# Shaping a minibinder for a Victivallales carbohydrate-binding protein

The surface this binder covers is built mostly from loops, with several strands and a small helical patch, and it mixes charged side chains with aromatic and aliphatic ones. It belongs to a carbohydrate-binding domain-containing protein from Victivallales, and the sequence shown may be a single domain. The binder has 64 residues and three helices.

Target: MCYIVNRAAQPPDLAGGFDSPGWSAAPAMPIACVRPEGSDHVPEAALKLQYDATGIYGLFQVRDRYVRCVATRWNDPVCCDSCVEFFVQPAGGTGYNNFEINACGTMLAMHVDNSRRDQRGLARARFLTEQEREGIRVFHTMPDSLPEELPGPVEYRVGFFLPFSLFRRTNHAPVPVKGTVWHANAYKCGDQTSHPHWLSWRPVSRLNFHLPDCFGQLIFD

Starting binder: RKLSPEEVRQIVAFFLHFFSLRDFLFAMKAKILKETSDPEEVRKRFRELWDMVKEELEKAYEEE

Folding the sequences together gives this model.
């Protein structure tokens, strides 16, 4: 299964909606594969991606309930909140990165080097440095945090920009060109909400999002 | 009881490969709730543990 990443003629507005002029032509990536361990709450979630010479633009759109946002610092455990995630393995580089953003715009960003395993079979993971994160932008429609869980329903968007310099510094990956293939998955979760759920674009074989063998293809157009 | 830094480091390494770190975080909250019902104390202890996890993960990466 693949997703075609359109080349944007002009930087799309991260504050735009799925139907706005900057985003309407991008295909939607449904985040609709449901892990059976979850509650009966299954939010509706999708991602749109585009790129230009400088980086990747993403926009999540979610229709949700039981929305939690308590994390407020970089690299807080946002997966405990209502959270959207983009895991990506760039071609020509090492490892993959996970970018996780709660509904209120707080981000966690890590690099996982799955090309080497120690004698116990463990891959290496670390948080991105401030220099590696330089140039990341986030947009969110929800407030910066929520004092208590919202029963909903609520519709929200999370937009992001990831510069290609990030992937050069972190993964040693070249800038993609037309025809380049990267591997990725996208997720929606709410691990410590009152109604936990785990959704993915590509199916995962167990309750674990760190499964690069389950990633789909991103084809840069 | 409080976990030592070494115990946190080994647990994080294990969970990154066999279980999600999320399952570990859920178990940590459940353990704290058995010891206190004060919401402020629960949030304080959970944040302290997460800060230790971040620190120990960085140390484990550097030792490679």
């Amino acid at each position: 299964m693949c997703y075609i990443v359109n080349r944007a003629a002009q930087p799309p507005d991260l504050a735009g909606g799925f139907d706005s002029p900057g985003w309407s032509a991008a295909p939607a990536m449904p985040i609709a594969c449901v892990r059976p361990e979850g509650s009966d709450h299954v939010p509706e979630a999708a991602l749109k991606l585009q790129y230009d010479a400088t980086g990747i633009y993403g926009l999540f759109q979610v229709r949700d309930r039981y929305v939690r946002c308590v994390a407020t610092r970089w690299n807080d455990p946002v997966c405990c909140d209502s959270c959207v995630e983009f895991f990506v393995q760039p071609a020509g580089g090492t490892g993959y990165n996970n970018f996780e953003i709660n509904a209120c715009g707080t981000m966690l960003a890590m690099h996982v080097d799955n090309s080497r395993r120690d004698q116990r079979g463990l891959a290496r993971a670390r948080f991105l440095t401030e220099q590696e994160r330089e140039g990341i932008r986030v947009f969110h429609t929800m407030p910066d945090s929520l004092p208590e869980e919202l029963p909903g329903p609520v519709e929200y968007r999370v937009g992001f920009f990831l510069p290609f310099s990030l992937f050069r510094r972190t993964n040693h990956a070249p800038v993609p060109v037309k025809g380049t293939v990267w591997h990725a998955n996208a997720y929606k979760c709410g691990d410590q909400t009152s109604h936990p759920h785990w959704l993915s674009w590509r199916p995962v074989s167990r309750l674990n999002f760190h499964l690069p063998d389950c990633f789909g293809q991103l084809i840069f157009d | 009881r409080k976990l030592s830094p070494e115990e946190v480091r080994q647990i994080v390494a294990f969970f990154l490969h066999f279980f999600s770190l999320r399952d570990f975080l859920f178990a940590m909250k459940a353990k704290i709730l058995k010891e206190t019902s004060d919401p402020e104390e629960v949030r304080k202890r959970f944040r302290e543990l997460w800060d230790m996890v971040k620190e120990e993960l960085e140390k484990a990466y550097e030792e490679e």

All structures and binding effects here are computed, not measured. Each mutant is built on the running best and compared with it, and its mutations carry forward only if it comes out ahead. Below, residues numbered up to 64 are the binder's, and higher numbers are the target's.

## 1. F19I

What does F19I do in the loop after helix 1? Predicted affinity is about unchanged. F19 has no stable contact with the target at this stage, so there may be little to lose, though the mutant's position on the target is uncertain.

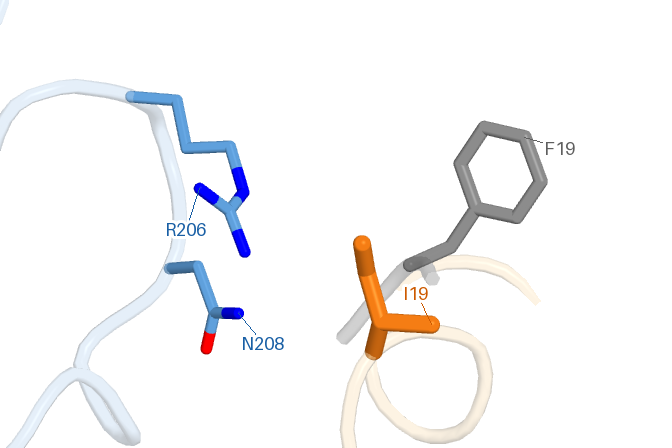
F19I near target R206 and N208, with the old side chain gray, the new one orange and target residues blue, as in all close-ups. Throughout, dashed lines are the polar contacts of just the one model drawn; some don't hold up in repeat predictions, and the text doesn't count them.

## 2. R47D

How does R47D fare in helix 3? It is predicted to bind worse. R47 forms a salt bridge with target D76 while lying against the like-charged R73. The mutant has no reliable pose, but aspartate would plausibly replace that salt bridge with repulsion and be too short to pack well.

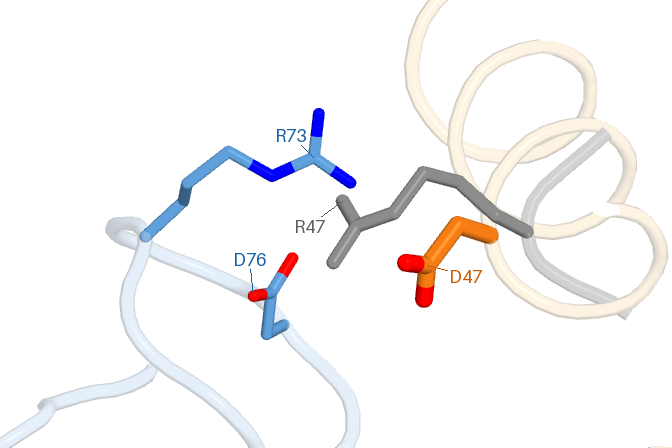
R47D with target R73 and D76.

## 3. R22E + E64Q

What happens with R22E in helix 2 and E64Q at the C-terminus? Predicted binding is weaker. R22 pairs with the target's acidic E85 and D191, whereas E64 only grazes R124. The charge reversal is the likelier cause, but the mutations are not separated and the mutant cannot be placed with confidence.

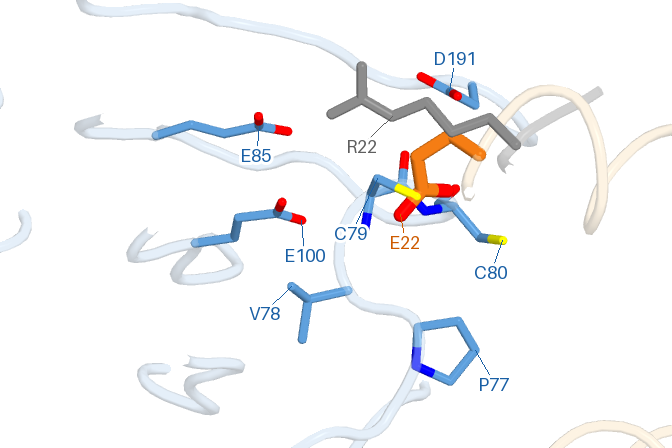
R22E, with the mutant laid onto the earlier pose, near target C79, C80, E85 and D191.

## 4. S20H + L21F

What comes of S20H + L21F, where the loop enters helix 2? The predicted effect is positive, and this becomes the running best. S20 only brushes target L207, and neither L21 nor the new side chains make lasting contact. Elsewhere, F19 now packs against target A123 and H210, and R43 against V70. The gain may be indirect, and neither mutation can be credited alone.

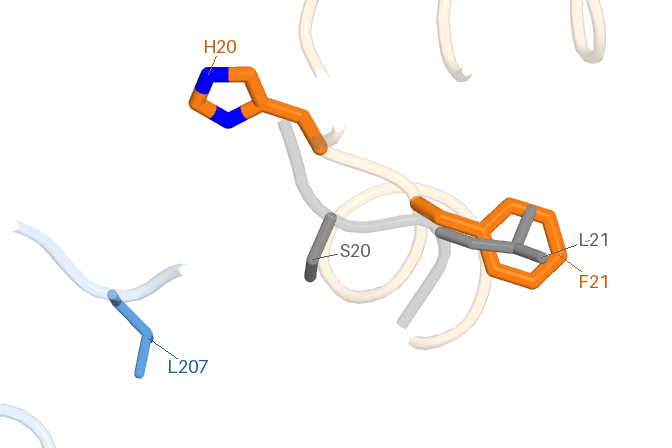
S20H + L21F with target L207.

## 5. R22G

Can position 22 do without a side chain, as in R22G? Predicted affinity falls sharply. In the running best, R22 lies against target C79, W198 and F209 and forms salt bridges with E85 and D191. No dependable pose emerges, but glycine can supply neither packing nor charge, and it may also loosen helix 2.

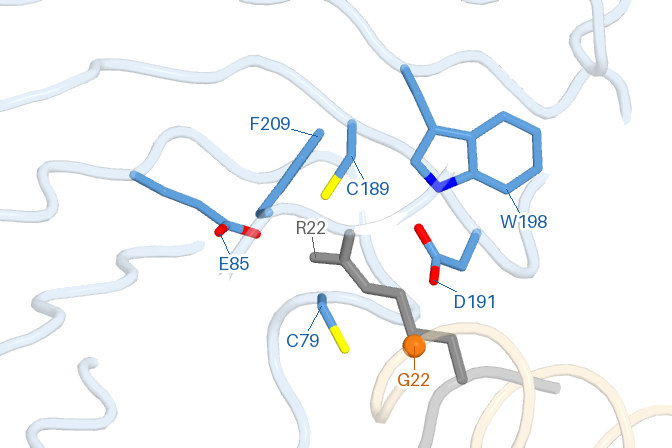
R22G, with the mutant laid onto the earlier pose, near target E85, D191, W198 and F209.

## 6. Y61R

How does Y61R, late in helix 3, compare? It is inferior by the score. Y61 rests against target R124, A125 and R126, with hydrogen bonds to R124 and R126. The mutant's placement is uncertain, but it probably suffers from losing the ring and bringing a positive charge beside two arginines.

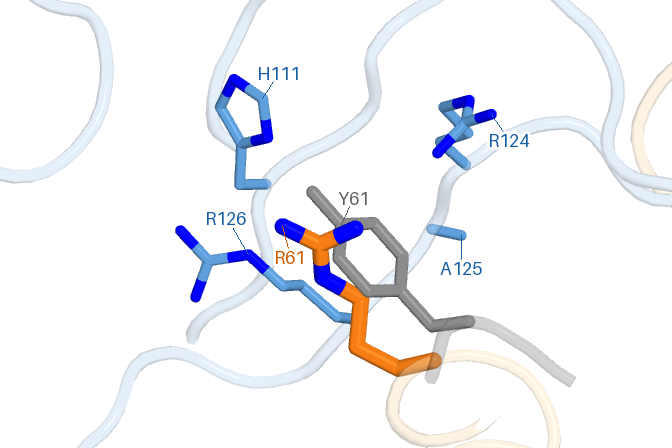
Y61R with target R124, A125 and R126.

## 7. R47Y

What does R47Y do in helix 3? Predicted binding is much stronger, making this the running best. Tyrosine gives up the salt bridge to target D76 but removes the like-charge pairing with R73. It packs against V70, A71, D76 and P77 and hydrogen-bonds to the A71 backbone. A neutral ring seems to suit this patch of mixed charge better than either arginine or aspartate. F19 also reaches target A125, although L57 and E58 lose some packing.

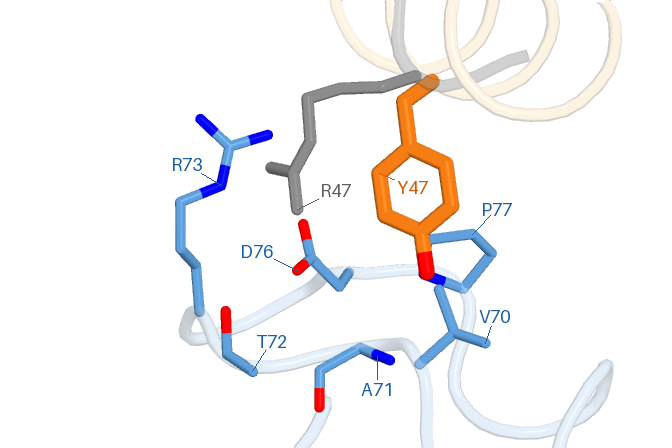
R47Y with target V70, A71, R73, D76 and P77.

## 8. H17R

Does H17R in helix 1 matter? Predicted affinity stays about level, so H17 remains. Both residues hydrogen-bond to target R117 through their backbone. Arginine adds a bond to the R120 backbone and packs against L122, as A13 now does too. Extra positive charge beside this arginine-rich loop may offset those gains.

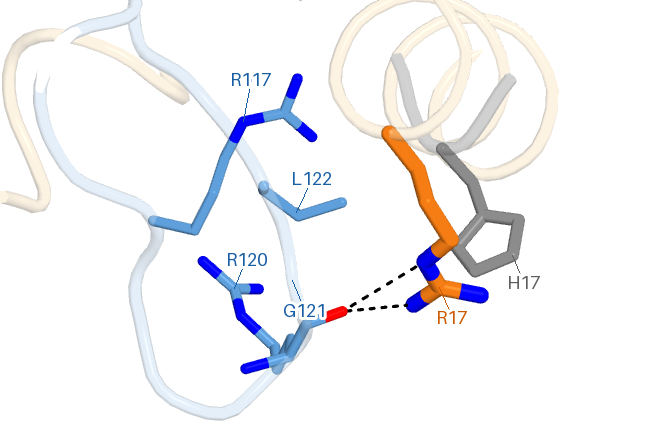
H17R with target R117, R120 and L122.

## 9. Y61S

What follows from shrinking position 61 with Y61S? The mutant is predicted to bind far worse. Of tyrosine's partners, target R124, A125 and R126, serine keeps only R126. Binder L16 also loses its hold on R117, L122 and A123, suggesting that the large ring helps seat neighbouring parts of the interface.

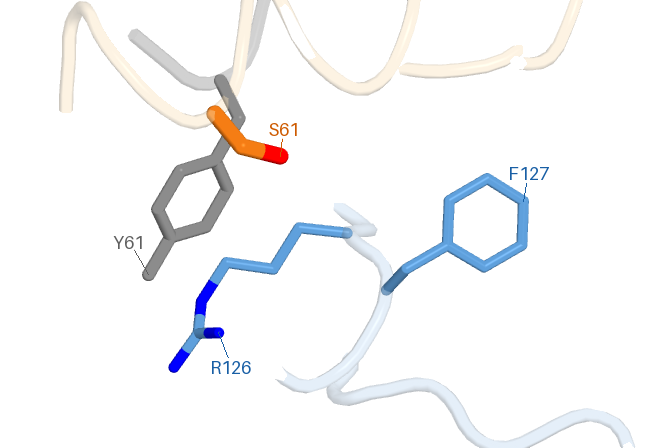
Y61S, with the old binder laid onto the new pose, near target R126 and F127.

## 10. K54Y

How does K54Y fare in helix 3? The predicted effect is strongly negative. K54 lies along target N75 and F127. A rigid ring may not fit where the flexible lysine does, but without a trustworthy pose the contacts cannot settle the cause.

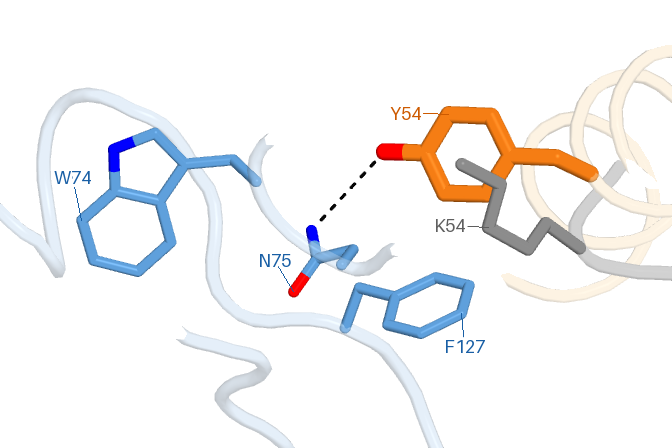
K54Y with target W74, N75 and F127.

## 11. Y61D

What about an acid at position 61, Y61D? Predicted affinity drops steeply. Aspartate forms a salt bridge with target R126, and K54 gains one with D76. However, position 61 loses R124 and A125, L16 loses its hydrogen bonds to R117 and A123, and F19 leaves A125. Complementary charge apparently cannot replace the ring's broad contact.

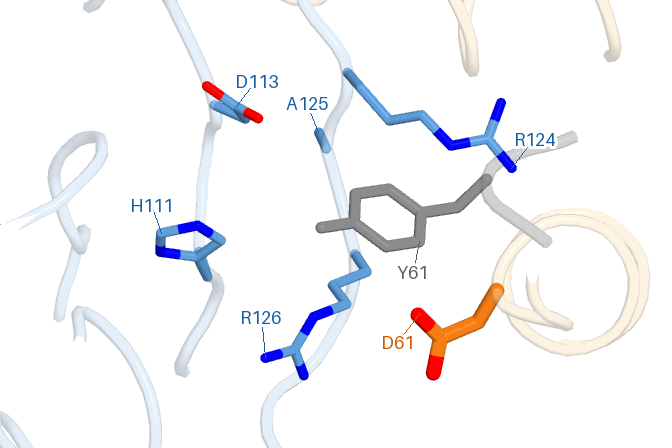
Y61D with target R124, A125 and R126.

## 12. H20D

What does H20D change in the loop after helix 1? It is superior by the score and becomes the running best. H20 has by now acquired a hydrogen bond to target R206, while aspartate only skims R206, L207 and N208. These contacts do not explain the gain. Aspartate might be drawn to R206 from a distance, or stabilize the start of helix 2.

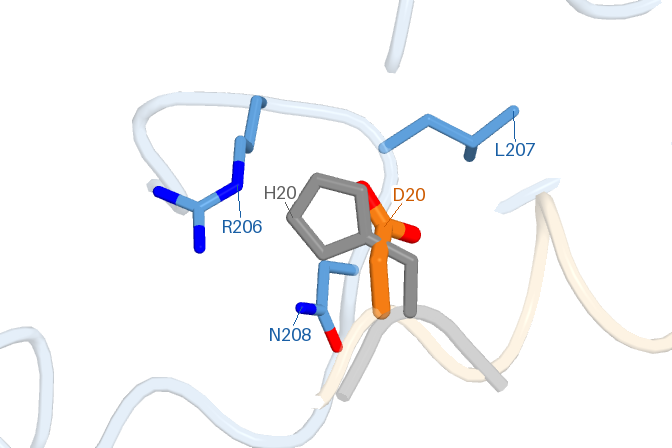
H20D with target R206, L207 and N208.

## 13. F19Y + W50F

How do two aromatic swaps, F19Y in the loop and W50F in helix 3, work together? Predicted binding is far weaker, with no clear pose. F19 now nestles among target V112, N114, A123, A125 and H210. W50 covers D76, P77 and F127 and hydrogen-bonds to the N75 backbone, which phenylalanine's ring cannot do. Either mutation, or both, could be responsible.

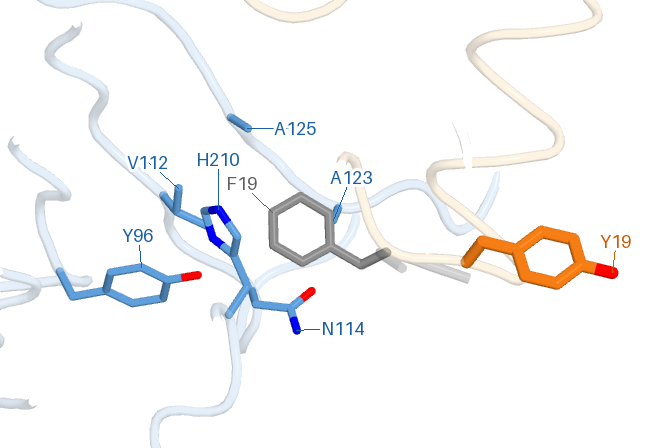
F19Y, with the mutant laid onto the earlier pose, near target V112, A123, A125 and H210.

## 14. A60I

Does A60I, near the end of helix 3, make a difference? The predicted effect is roughly neutral, so A60 stays. Isoleucine keeps the backbone hydrogen bond to target R120 and adds packing against L122, while E64 gains a salt bridge with R120. Y61 trades some packing and its R124 bond for bonds to the A123 and A125 backbone. These changes appear to cancel.

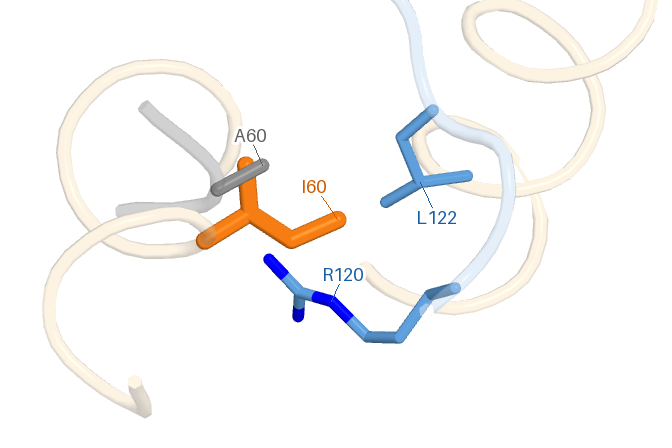
A60I with target R120 and L122.

## 15. R22K

What happens when R22K exchanges one basic residue for another? Predicted affinity rises, and the mutant becomes the running best. Here R22 pairs with target D191 and packs against L207. Lysine keeps both and adds packing against D191, W198 and F209, so its slimmer tip may fit more snugly. Elsewhere, F21 meets target M110 and E58 regains F127.

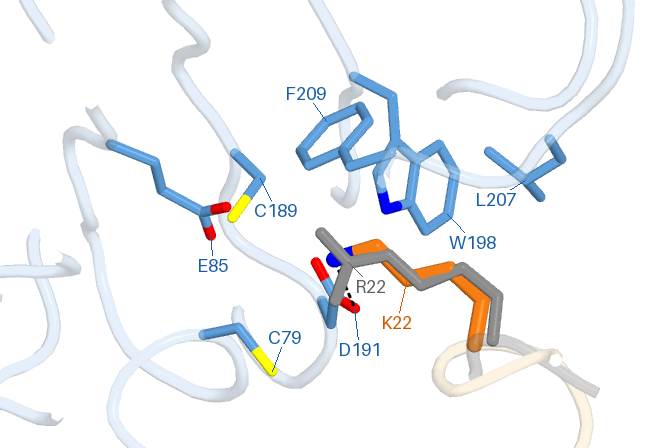
R22K with target D191, W198, L207 and F209.

## 16. F19Y

What does F19Y do alone? It is predicted to bind much worse. F19 packs against target V112, A123, A125 and H210, and its backbone hydrogen-bonds to N208. Tyrosine holds no stable contact, and L16 loses R117 and A123, although H17 gains L122. The added hydroxyl probably does not fit this largely nonpolar pocket. F19Y could therefore account for mutant 13, leaving the effect of W50F unknown.

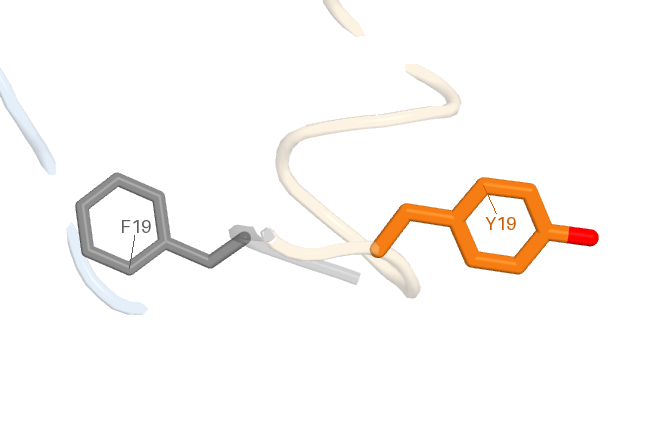
F19Y, with the old binder laid onto the new pose and no target residue near enough to draw.

## What this target wants

The overall best is mutant 15, which carries S20D + L21F + R22K + R47Y. It is predicted to bind far better than the starting design, with a confidently modelled interface.

Final binder: RKLSPEEVRQIVAFFLHFFDFKDFLFAMKAKILKETSDPEEVRKRFYELWDMVKEELEKAYEEE

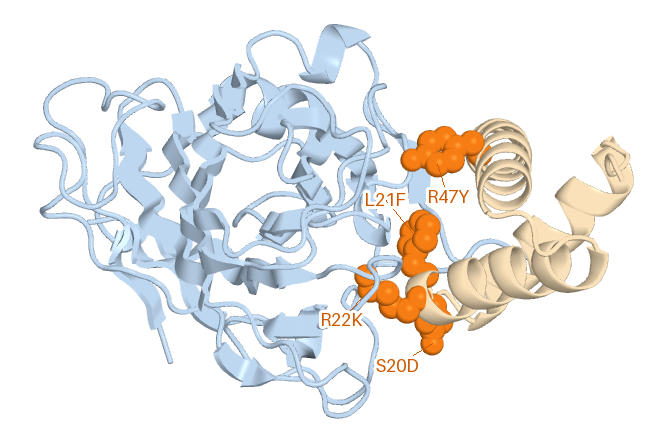
The final complex, with the target pale blue, the binder pale orange and side chains that differ from the start as orange spheres.

The predictions favor aromatic rings at three binder positions: tyrosine at 47 over target V70, A71 and P77, tyrosine at 61 along R124 to R126, and phenylalanine at 19 among V112, A123, A125 and H210. Position 19 seems to become selective once it is seated against the target.

At 22 they favor a long, positive side chain, best of all lysine, which pairs with target D191 beside W198 and F209. They also favor aspartate at 20 and keeping K54 against target N75 and F127. L16, F21, F46 and W50 contribute to the modelled interface, but none is tested alone.

The predictions argue against tyrosine at 19 or 54, glycine and probably acids at 22, charged residues at 47, and small or charged replacements at 61. Extra contacts from positions 17 and 60 bring no clear predicted benefit, and new salt bridges do not make up for the lost ring at 61.